# Reading a Three-Helix Binder Against a Bacterial Glycosyltransferase

## The starting design and how it sits

The target is a glycosyl transferase family 1 domain-containing protein from Lactococcus, and the sequence shown may be only one domain of it. Enzymes of this broad class transfer sugar units onto other molecules.

Target sequence: MKKITFAVGDLRMGGSMRVQSVIANNLNRKKFDITFFSMRKVESYFHVEPEIIFAKNAMTHSQFRSILIKTGIQKYILRQSVDMTVIPNPSMIKDLVDYVKENNIETVVLVEQWAVVAQELKEQLPDVKLISWLHFNVTMYKTFLYGKSYSRLVNSYKYSDLICVLTEEDRLTLNGMGLEKVRVMHNPLTIESHTEKANLKSNKISFVGRIDYHTKGLDYLLDIAEELDDNWSIQVAGKGLFFEEKRFAYEIKKRKLNKKIQWHGAKSGNDLKKHFQDSSIFISTSRFEGFPLVFAEAMSFGLPVIAMKNSGSAEVLNKGEYGVLVKQGDVAEFVVKLKQFQNSPDLKTKYGKLSKERSDMFSVEKIISIWEEILQ

The binder is a 69-residue miniprotein with three helices and a short tail.

Starting design: GITADELFEYMFDSFEEFLAEKLAEHPEGEFTPEELDEVLNEFTDLFNEFLDENEIDHEDEMEEMFIGP

Computed backbone of the complex, before any changes:
Amino acid sequence: MKKITFAVGDLRMGGSMRVQSVIANNLNRKKFDITFFSMRKVESYFHVEPEIIFAKNAMTHSQFRSILIKTGIQKYILRQSVDMTVIPNPSMIKDLVDYVKENNIETVVLVEQWAVVAQELKEQLPDVKLISWLHFNVTMYKTFLYGKSYSRLVNSYKYSDLICVLTEEDRLTLNGMGLEKVRVMHNPLTIESHTEKANLKSNKISFVGRIDYHTKGLDYLLDIAEELDDNWSIQVAGKGLFFEEKRFAYEIKKRKLNKKIQWHGAKSGNDLKKHFQDSSIFISTSRFEGFPLVFAEAMSFGLPVIAMKNSGSAEVLNKGEYGVLVKQGDVAEFVVKLKQFQNSPDLKTKYGKLSKERSDMFSVEKIISIWEEILQ
Amino acid sequence: GITADELFEYMFDSFEEFLAEKLAEHPEGEFTPEELDEVLNEFTDLFNEFLDENEIDHEDEMEEMFIGP
Repeated sequence: MKKITFAVGDLRMGGSMRVQSVIANNLNRKKFDITFFSMRKVESYFHVEPEIIFAKNAMTHSQFRSILIKTGIQKYILRQSVDMTVIPNPSMIKDLVDYVKENNIETVVLVEQWAVVAQELKEQLPDVKLISWLHFNVTMYKTFLYGKSYSRLVNSYKYSDLICVLTEEDRLTLNGMGLEKVRVMHNPLTIESHTEKANLKSNKISFVGRIDYHTKGLDYLLDIAEELDDNWSIQVAGKGLFFEEKRFAYEIKKRKLNKKIQWHGAKSGNDLKKHFQDSSIFISTSRFEGFPLVFAEAMSFGLPVIAMKNSGSAEVLNKGEYGVLVKQGDVAEFVVKLKQFQNSPDLKTKYGKLSKERSDMFSVEKIISIWEEILQ
Repeated sequence: GITADELFEYMFDSFEEFLAEKLAEHPEGEFTPEELDEVLNEFTDLFNEFLDENEIDHEDEMEEMFIGP
């Protein structure tokens, strides 16, 4: 059996952490001996079959809370460019190196922030295969995730034996930097296989995502809602931070959109499945998406998709082959396309079938097959 | 107890007051980057003590607010 370790920050609640858990749980345990190596000693939110090893010098509760307080003030009061994730320190790097040597680990998958220290790891572990697994679009790292450590991350790419990115656009970007060992790794569809279907005769439009006013383009969603006929509604499933939710609720009330936008809070499990089954169209107004899991979930119910174009939506919809991509920020075009679908059972049926076809390409089985090829 | 929203408002307001006091004491009326970092670290330590003394635990909400994409 090949010994593989996934080096992670932690496995708390998050879309990327769900993907990490799903992949690790579905790898062939007769071929691969899988462990997680975690920077933080905290309980996993997700069920994981592999053992979780905690760094000997894992962050204390107090240390992590201090970082949260400092980062929040730096970002929101001081308006500074900050790293929005914790970079492994020298003690954690040493802990991973010692673990890898003591347990004869053959491959280390450097999840997200661990990629920043690939040089240090390769220098101490020259015979260990290093795979960097990036969960954000590479262009977002400079503006969102790595305010101070971006150049260090970029310099680290050449020390990975393979870099897994979310999109073809990201692969081409890294190729432009002279990096050839780059592979596109889509997120797997994490919903269980099912035969349930959307109600394409419904006058309910699905919107699912975190309530993040700028990132999810809730300003665009509100503008679209103002143009809806009275017999249609957008069903919003999601929650967010206090300020984001307060702003969204205020705008719904101010614009008198209470009947056109029905906001339900977060939905998961069977409640989310019912939400998709009750809808006829799935929309996304996001300015930014990495690889939006929720698109694949909605598409598996046969929901036609209309989305603002960004790196993630273009990847999932294969540049418009499997759904409608609207120029980012073009609300007028979005409304035109939405009305075309509202008025055409034939369009909804056509794009519903395309959605289902595309979602099958993100099956856990297909994504795992790629991972097992890489990990050999 | 205190809600996450009340805690965040208190933290931000308290820092702004703390910073204003430190600036008023500063001979040039503005900090170098290093001096500002020291002020921030000092406030962070004090605020951690406040959280412990009052047994306040909103870490999940703090993580969502401050350490996210």

Helices 1 and 2 lie over a greasy strip of the target built from I69, I73, Y76, I77 and L78. From helix 1, binder residues M11, F12 and F15 press into it; from helix 2, L40, F43, T44 and F47 do. Around this strip the contacts turn polar: binder D37 and N41 meet target K70, and binder D52 pairs with target R65. Helix 3 brings acidic residues to target R12 and R40, while its M62, M65 and F66 cover greasy or neutral surface. The tail, I67 to P69, reaches target L68, T71, M84 and F136.

Everything here, poses and outcomes alike, is a structure prediction model's opinion of the interface; nothing was measured at the bench.

Each variant below is compared with the parent, meaning the best design so far. At first, that is the starting design.

## The greasy strip under helices 1 and 2

Does L40G bring about stronger predicted binding than that of the parent?

Result: No, predicted binding weakens by a large margin, and the parent stays. L40 sits mid-helix 2, where its side chain packs against target K70, I73 and Q74. With G40, the model no longer finds a placement it trusts, so there are no new contacts to read. A likely reason is that glycine has no side chain to fill the space leucine occupied.

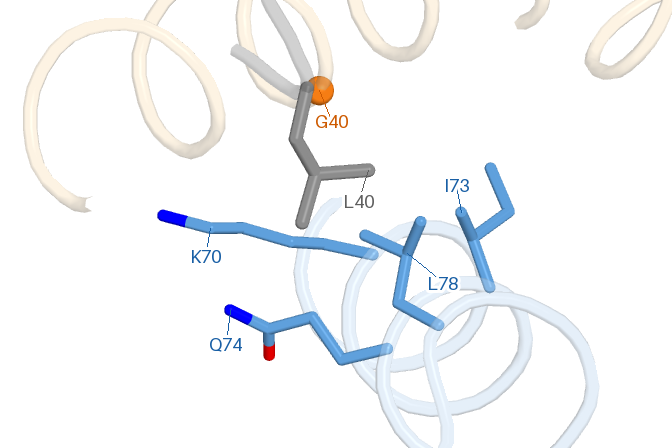
Close-up of L40G, with the old side chain gray, the new one orange, and target residues K70, I73, Q74 and L78 blue. Dashes in these pictures mark polar contacts in a single prediction; some don't hold up in repeat predictions, and the text doesn't count them.

Does M11A/F12W make this design a weaker predicted binder of the target?

Result: Yes, much weaker by prediction, and the variant is dropped. These neighbors sit on helix 1. In the parent, M11 packs on target I69, and F12 covers target Y76, I77 and F243. After the double change the model commits to no pose. Both mutations alter side-chain size, alanine being much smaller than methionine and tryptophan larger than phenylalanine, so a poorer fit is plausible. The pair cannot show which mutation matters more.

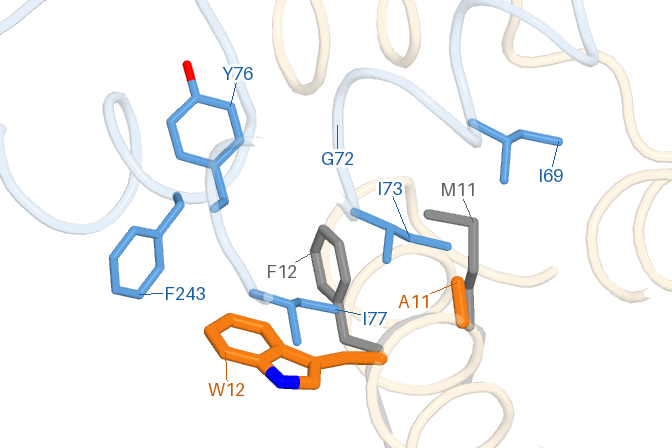
Close-up of M11A/F12W with target residues I69, G72, I73, Y76, I77 and F243.

Quick q: does M11F make the binder bind the target better, by prediction?

Result: No, it is expected to bind far worse, and the parent is kept. This variant tests position 11 alone. The parent's methionine rests on target I69; with phenylalanine there, the predicted complex loses its definition and no contacts can be assigned. Phenylalanine is greasy too, so greasiness alone is evidently not enough. Its rigid ring may fit less well than methionine's flexible chain.

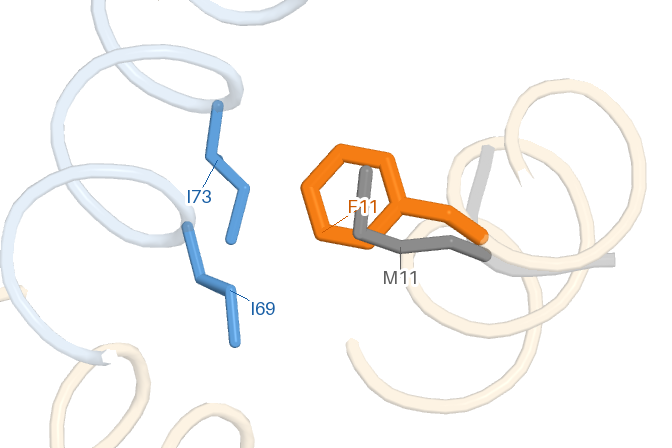
Close-up of M11F with target residues I69 and I73.

Would the binder be predicted to bind better or worse after F15M?

Result: Worse, and by a lot, so the parent carries on. F15, one helical turn beyond M11, touches target I73, I77 and L78. M15 keeps the first two and loses L78. Nearby, binder L40 trades target I73 for L78, and binder P69 picks up target M140. Losing the aromatic ring may cost some packing, but these modest shifts don't fully explain so large a drop.

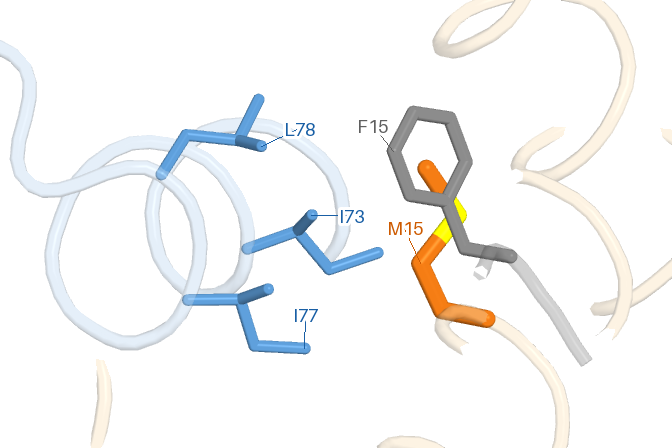
Close-up of F15M with target residues I73, I77 and L78.

## The polar rim: helix 3 and helix 2

Does E59D/D60P bring about stronger predicted binding than that of the parent?

Result: No; predicted binding roughly matches the parent, which stays in place. Both residues are near the start of helix 3. E59 hydrogen-bonds to target H61, and D60 forms a salt bridge with target R12. Neither replacement holds a lasting contact. Binder M62 also leaves target L68 and I69, and binder E63 leaves L68. Helix 1 gains in return: E9 pairs with target K246, M11 reaches I73, and F12 reaches F242. Those gains may offset the losses.

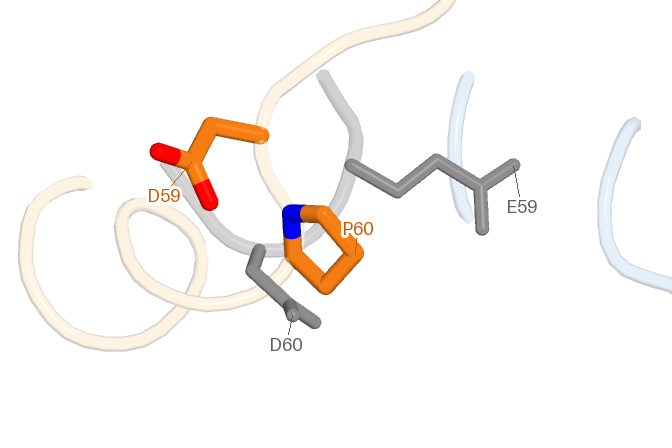
Close-up of E59D/D60P, with the old binder laid onto the new pose; no target residue is close enough to be drawn.

Does N41S make this design a weaker predicted binder of the target?

Result: No, predicted binding is about unchanged, and the parent remains. N41 sits on helix 2 beside L40 and hydrogen-bonds to target K70. S41 makes the same bond, and binder E59 additionally packs on target F64. Serine is smaller than asparagine but also polar, which probably explains why the swap is tolerated.

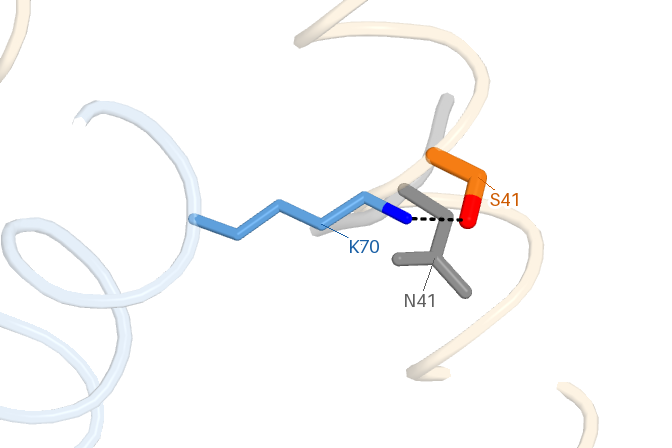
Close-up of N41S with target residue K70.

Quick q: does D37N make the binder bind the target better, by prediction?

Result: No, it is expected to stay about the same, so the parent is retained. D37 lies toward the start of helix 2, in a salt bridge with target K70. Asparagine has a similar size but no charge, and N37 makes no settled contact. Meanwhile binder T44 packs on K70, and binder E59 packs on target F64. The salt bridge may simply contribute little here, with K70 still held by other residues.

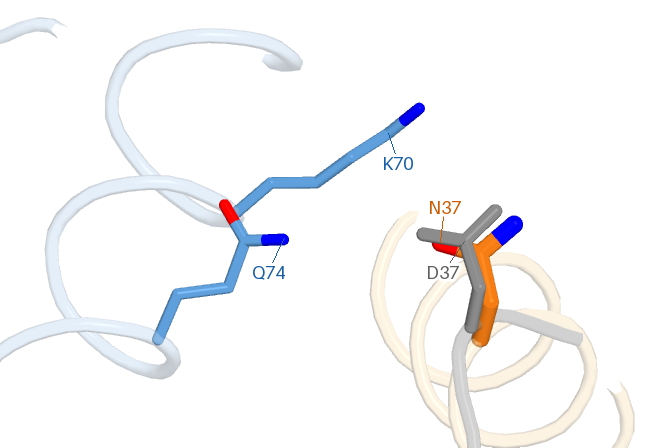
Close-up of D37N with target residues K70 and Q74.

## Mid-helix 2 again, then the end of helix 3

Would the binder be predicted to bind better or worse after L40R?

Result: Worse, by a large margin, and the variant is not carried forward. This returns to the leucine that packs on target K70, I73 and Q74. With R40 the model cannot settle on how the partners meet. Arginine is long and positively charged, a poor match for greasy I73 and for a neighbor, K70, that is itself positive. Together with L40G, this suggests that the position needs a side chain, and a greasy one.

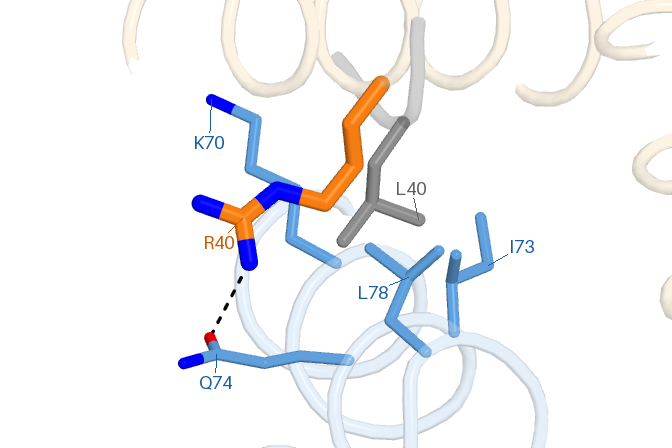
Close-up of L40R with target residues K70, I73, Q74 and L78.

Does F66K bring about stronger predicted binding than that of the parent?

Result: No, predicted binding is plainly weaker, and the parent stands. F66, at the end of helix 3, packs on target G72 and Y76. K66 turns to target L68 and M84, its side chain hydrogen-bonding to the backbone of M84 and its own backbone to K75. Binder D5 also gains hydrogen bonds to the backbone of target F242 and F243, and M11 reaches I73, while M62 loses I69 and I67 loses L68. The new polar contacts apparently don't repay the lost aromatic packing.

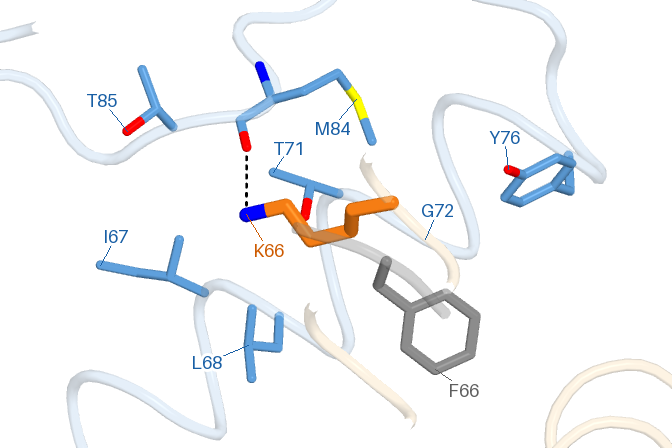
Close-up of F66K with target residues I67, L68, T71, G72, Y76, M84 and T85.

## The start of helix 1, and the far end of the binder

Does D5N make this design a weaker predicted binder of the target?

Result: No, a much stronger one by prediction, and D5N becomes the new parent. Position 5 is near the start of helix 1, where D5 only just comes near target F242. N5 hydrogen-bonds to the backbone of target G240 and F242 and packs on L241 and F242. Binder F8 and F12 now reach F242 too, and E59 packs on L68. A neutral amide may suit this stretch of backbone better than a charged acid.

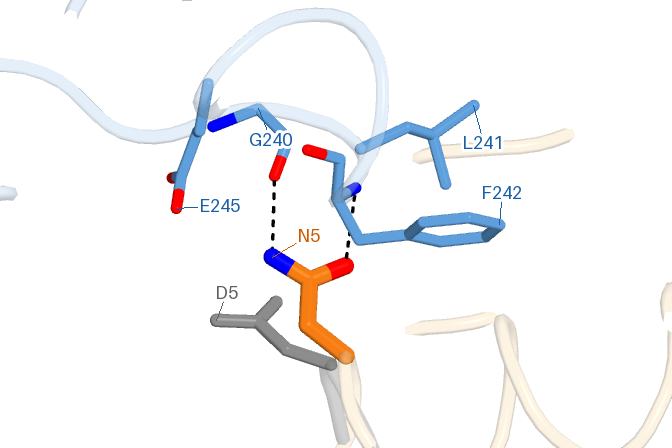
Close-up of D5N, with the old binder laid onto the new pose, and target residues G240, L241, F242 and E245.

Quick q: does E61D/I67M make the binder bind the target better, by prediction?

Result: Yes, predicted binding goes up clearly, and both mutations join the parent. E61, on helix 3, hovers near target K239; D61 forms a salt bridge with it. I67, in the tail, packs on target L68 and M84; M67 keeps both and adds T71 and T85. Binder E64 also pairs with K239, and G68 gains a backbone-to-backbone hydrogen bond with M84. Methionine's longer, flexible chain may help it cover more surface, but the two mutations came together, so neither earns the credit alone.

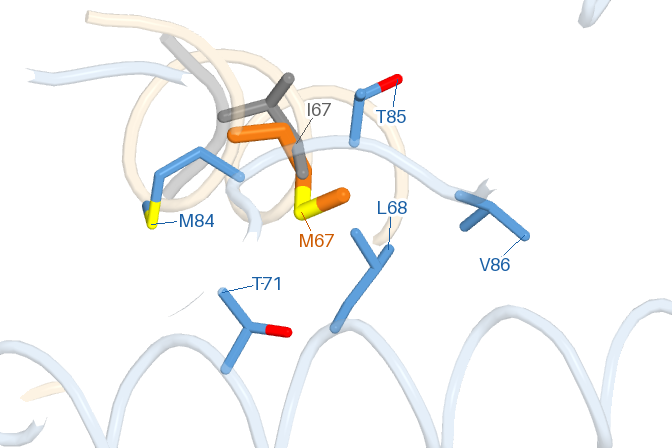
Close-up of I67M with target residues L68, T71, M84, T85 and V86.

## The edges of helix 1 and helix 3

Would the binder be predicted to bind better or worse after L19R?

Result: Worse, by a wide margin, so the parent is unchanged. L19 is toward the end of helix 1 and only grazes target L78. Even so, R19 leaves the model without a dependable pose. So slight a contact cannot explain so large a loss. Exchanging a greasy side chain for a charged one might disturb the binder itself, but nothing here shows that.

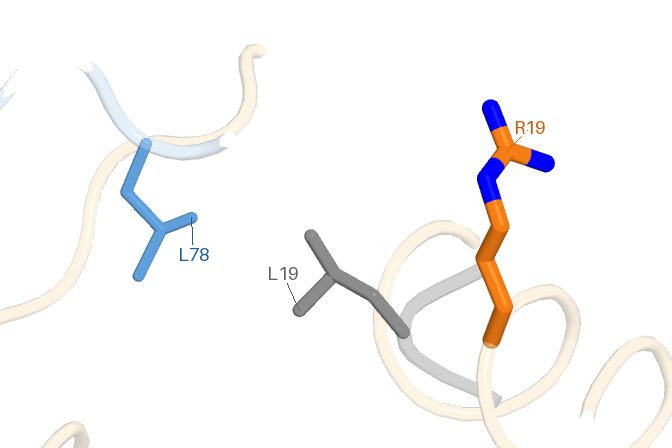
Close-up of L19R, with the variant laid onto the earlier design's pose, and target residue L78.

Does E59Q/F66D bring about stronger predicted binding than that of the parent?

Result: No, predicted binding weakens greatly, and neither mutation is kept. In this parent, E59 pairs with target R40, hydrogen-bonds to H61 and packs on L68, while F66 packs on G72, Y76 and L241. Q59 holds nothing steadily, and D66 is merely close to M84. Binder E64 also loses its links to target R210 and K239, and T44 leaves K70. Losing a negative charge near R40 and an aromatic ring near Y76 could both hurt; the pair does not separate them.

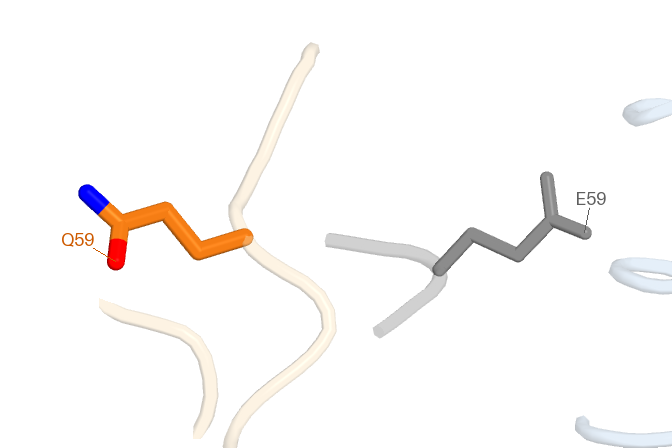
Close-up of E59Q, with the old binder laid onto the new pose; no target residue is close enough to be drawn.

Does E63K make this design a weaker predicted binder of the target?

Result: No, a clearly stronger one by prediction, and E63K enters the parent. E63, on helix 3, packs on target F64 and L68 and pairs with R40, but its negative charge also lies close to target D10. K63 keeps the packing and forms a salt bridge with D10 instead. Replacing a like-charge clash with an attraction is the probable reason.

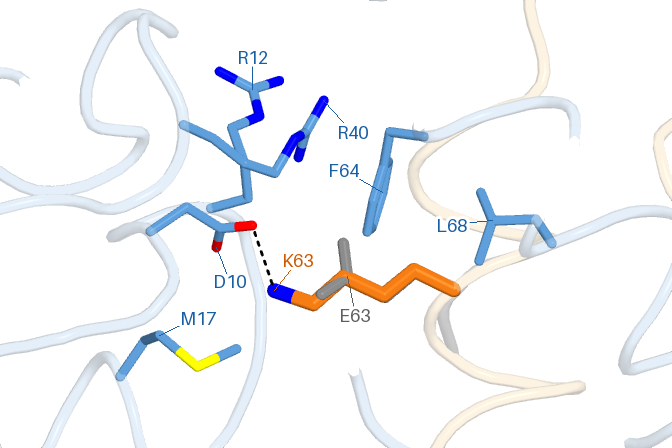
Close-up of E63K with target residues D10, R12, M17, R40, F64 and L68.

## The best design, and what this target wants

The best design overall carries D5N/E61D/I67M/E63K and is predicted to bind far better than the starting design.

Final design: GITANELFEYMFDSFEEFLAEKLAEHPEGEFTPEELDEVLNEFTDLFNEFLDENEIDHEDDMKEMFMGP

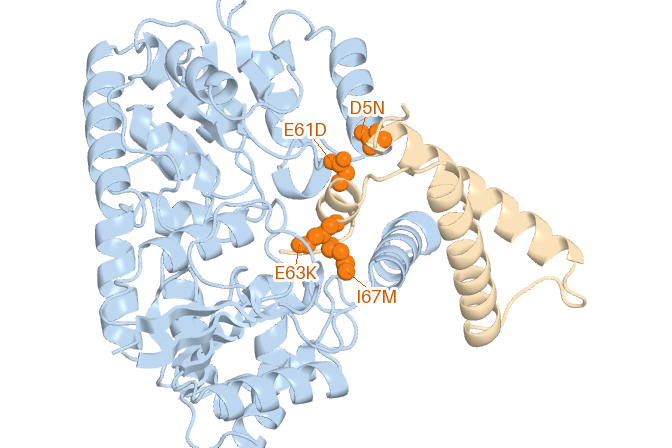
The whole final complex, with the target pale blue, the binder pale orange, and the side chains that differ from the start shown as orange spheres.

The predictions favor a greasy core matched in shape as well as character. Binder position 40 wants leucine over glycine or arginine, facing target K70, I73 and Q74. Position 11 wants methionine over phenylalanine, and position 15 phenylalanine over methionine. Position 66 appears to want an aromatic ring against target G72 and Y76: lysine alone does worse, and aspartate does too, though it was tried only alongside E59Q.

Around that core, charge and polarity should answer the target locally. Lysine at 63 suits target D10, and asparagine at 5 suits the backbone around G240 and F242. Aspartate at 61, facing K239, and methionine at 67, near L68 and M84, look favorable as a pair, with their separate shares unknown.

Some rim positions are forgiving: 41 accepts serine, 37 accepts asparagine, and 59 and 60 tolerate one joint change, although E59Q/F66D leaves position 59 in doubt. What to avoid is a charge or a missing side chain in the greasy core, a like charge beside D10, and arginine at 19, even though that position hardly meets the target.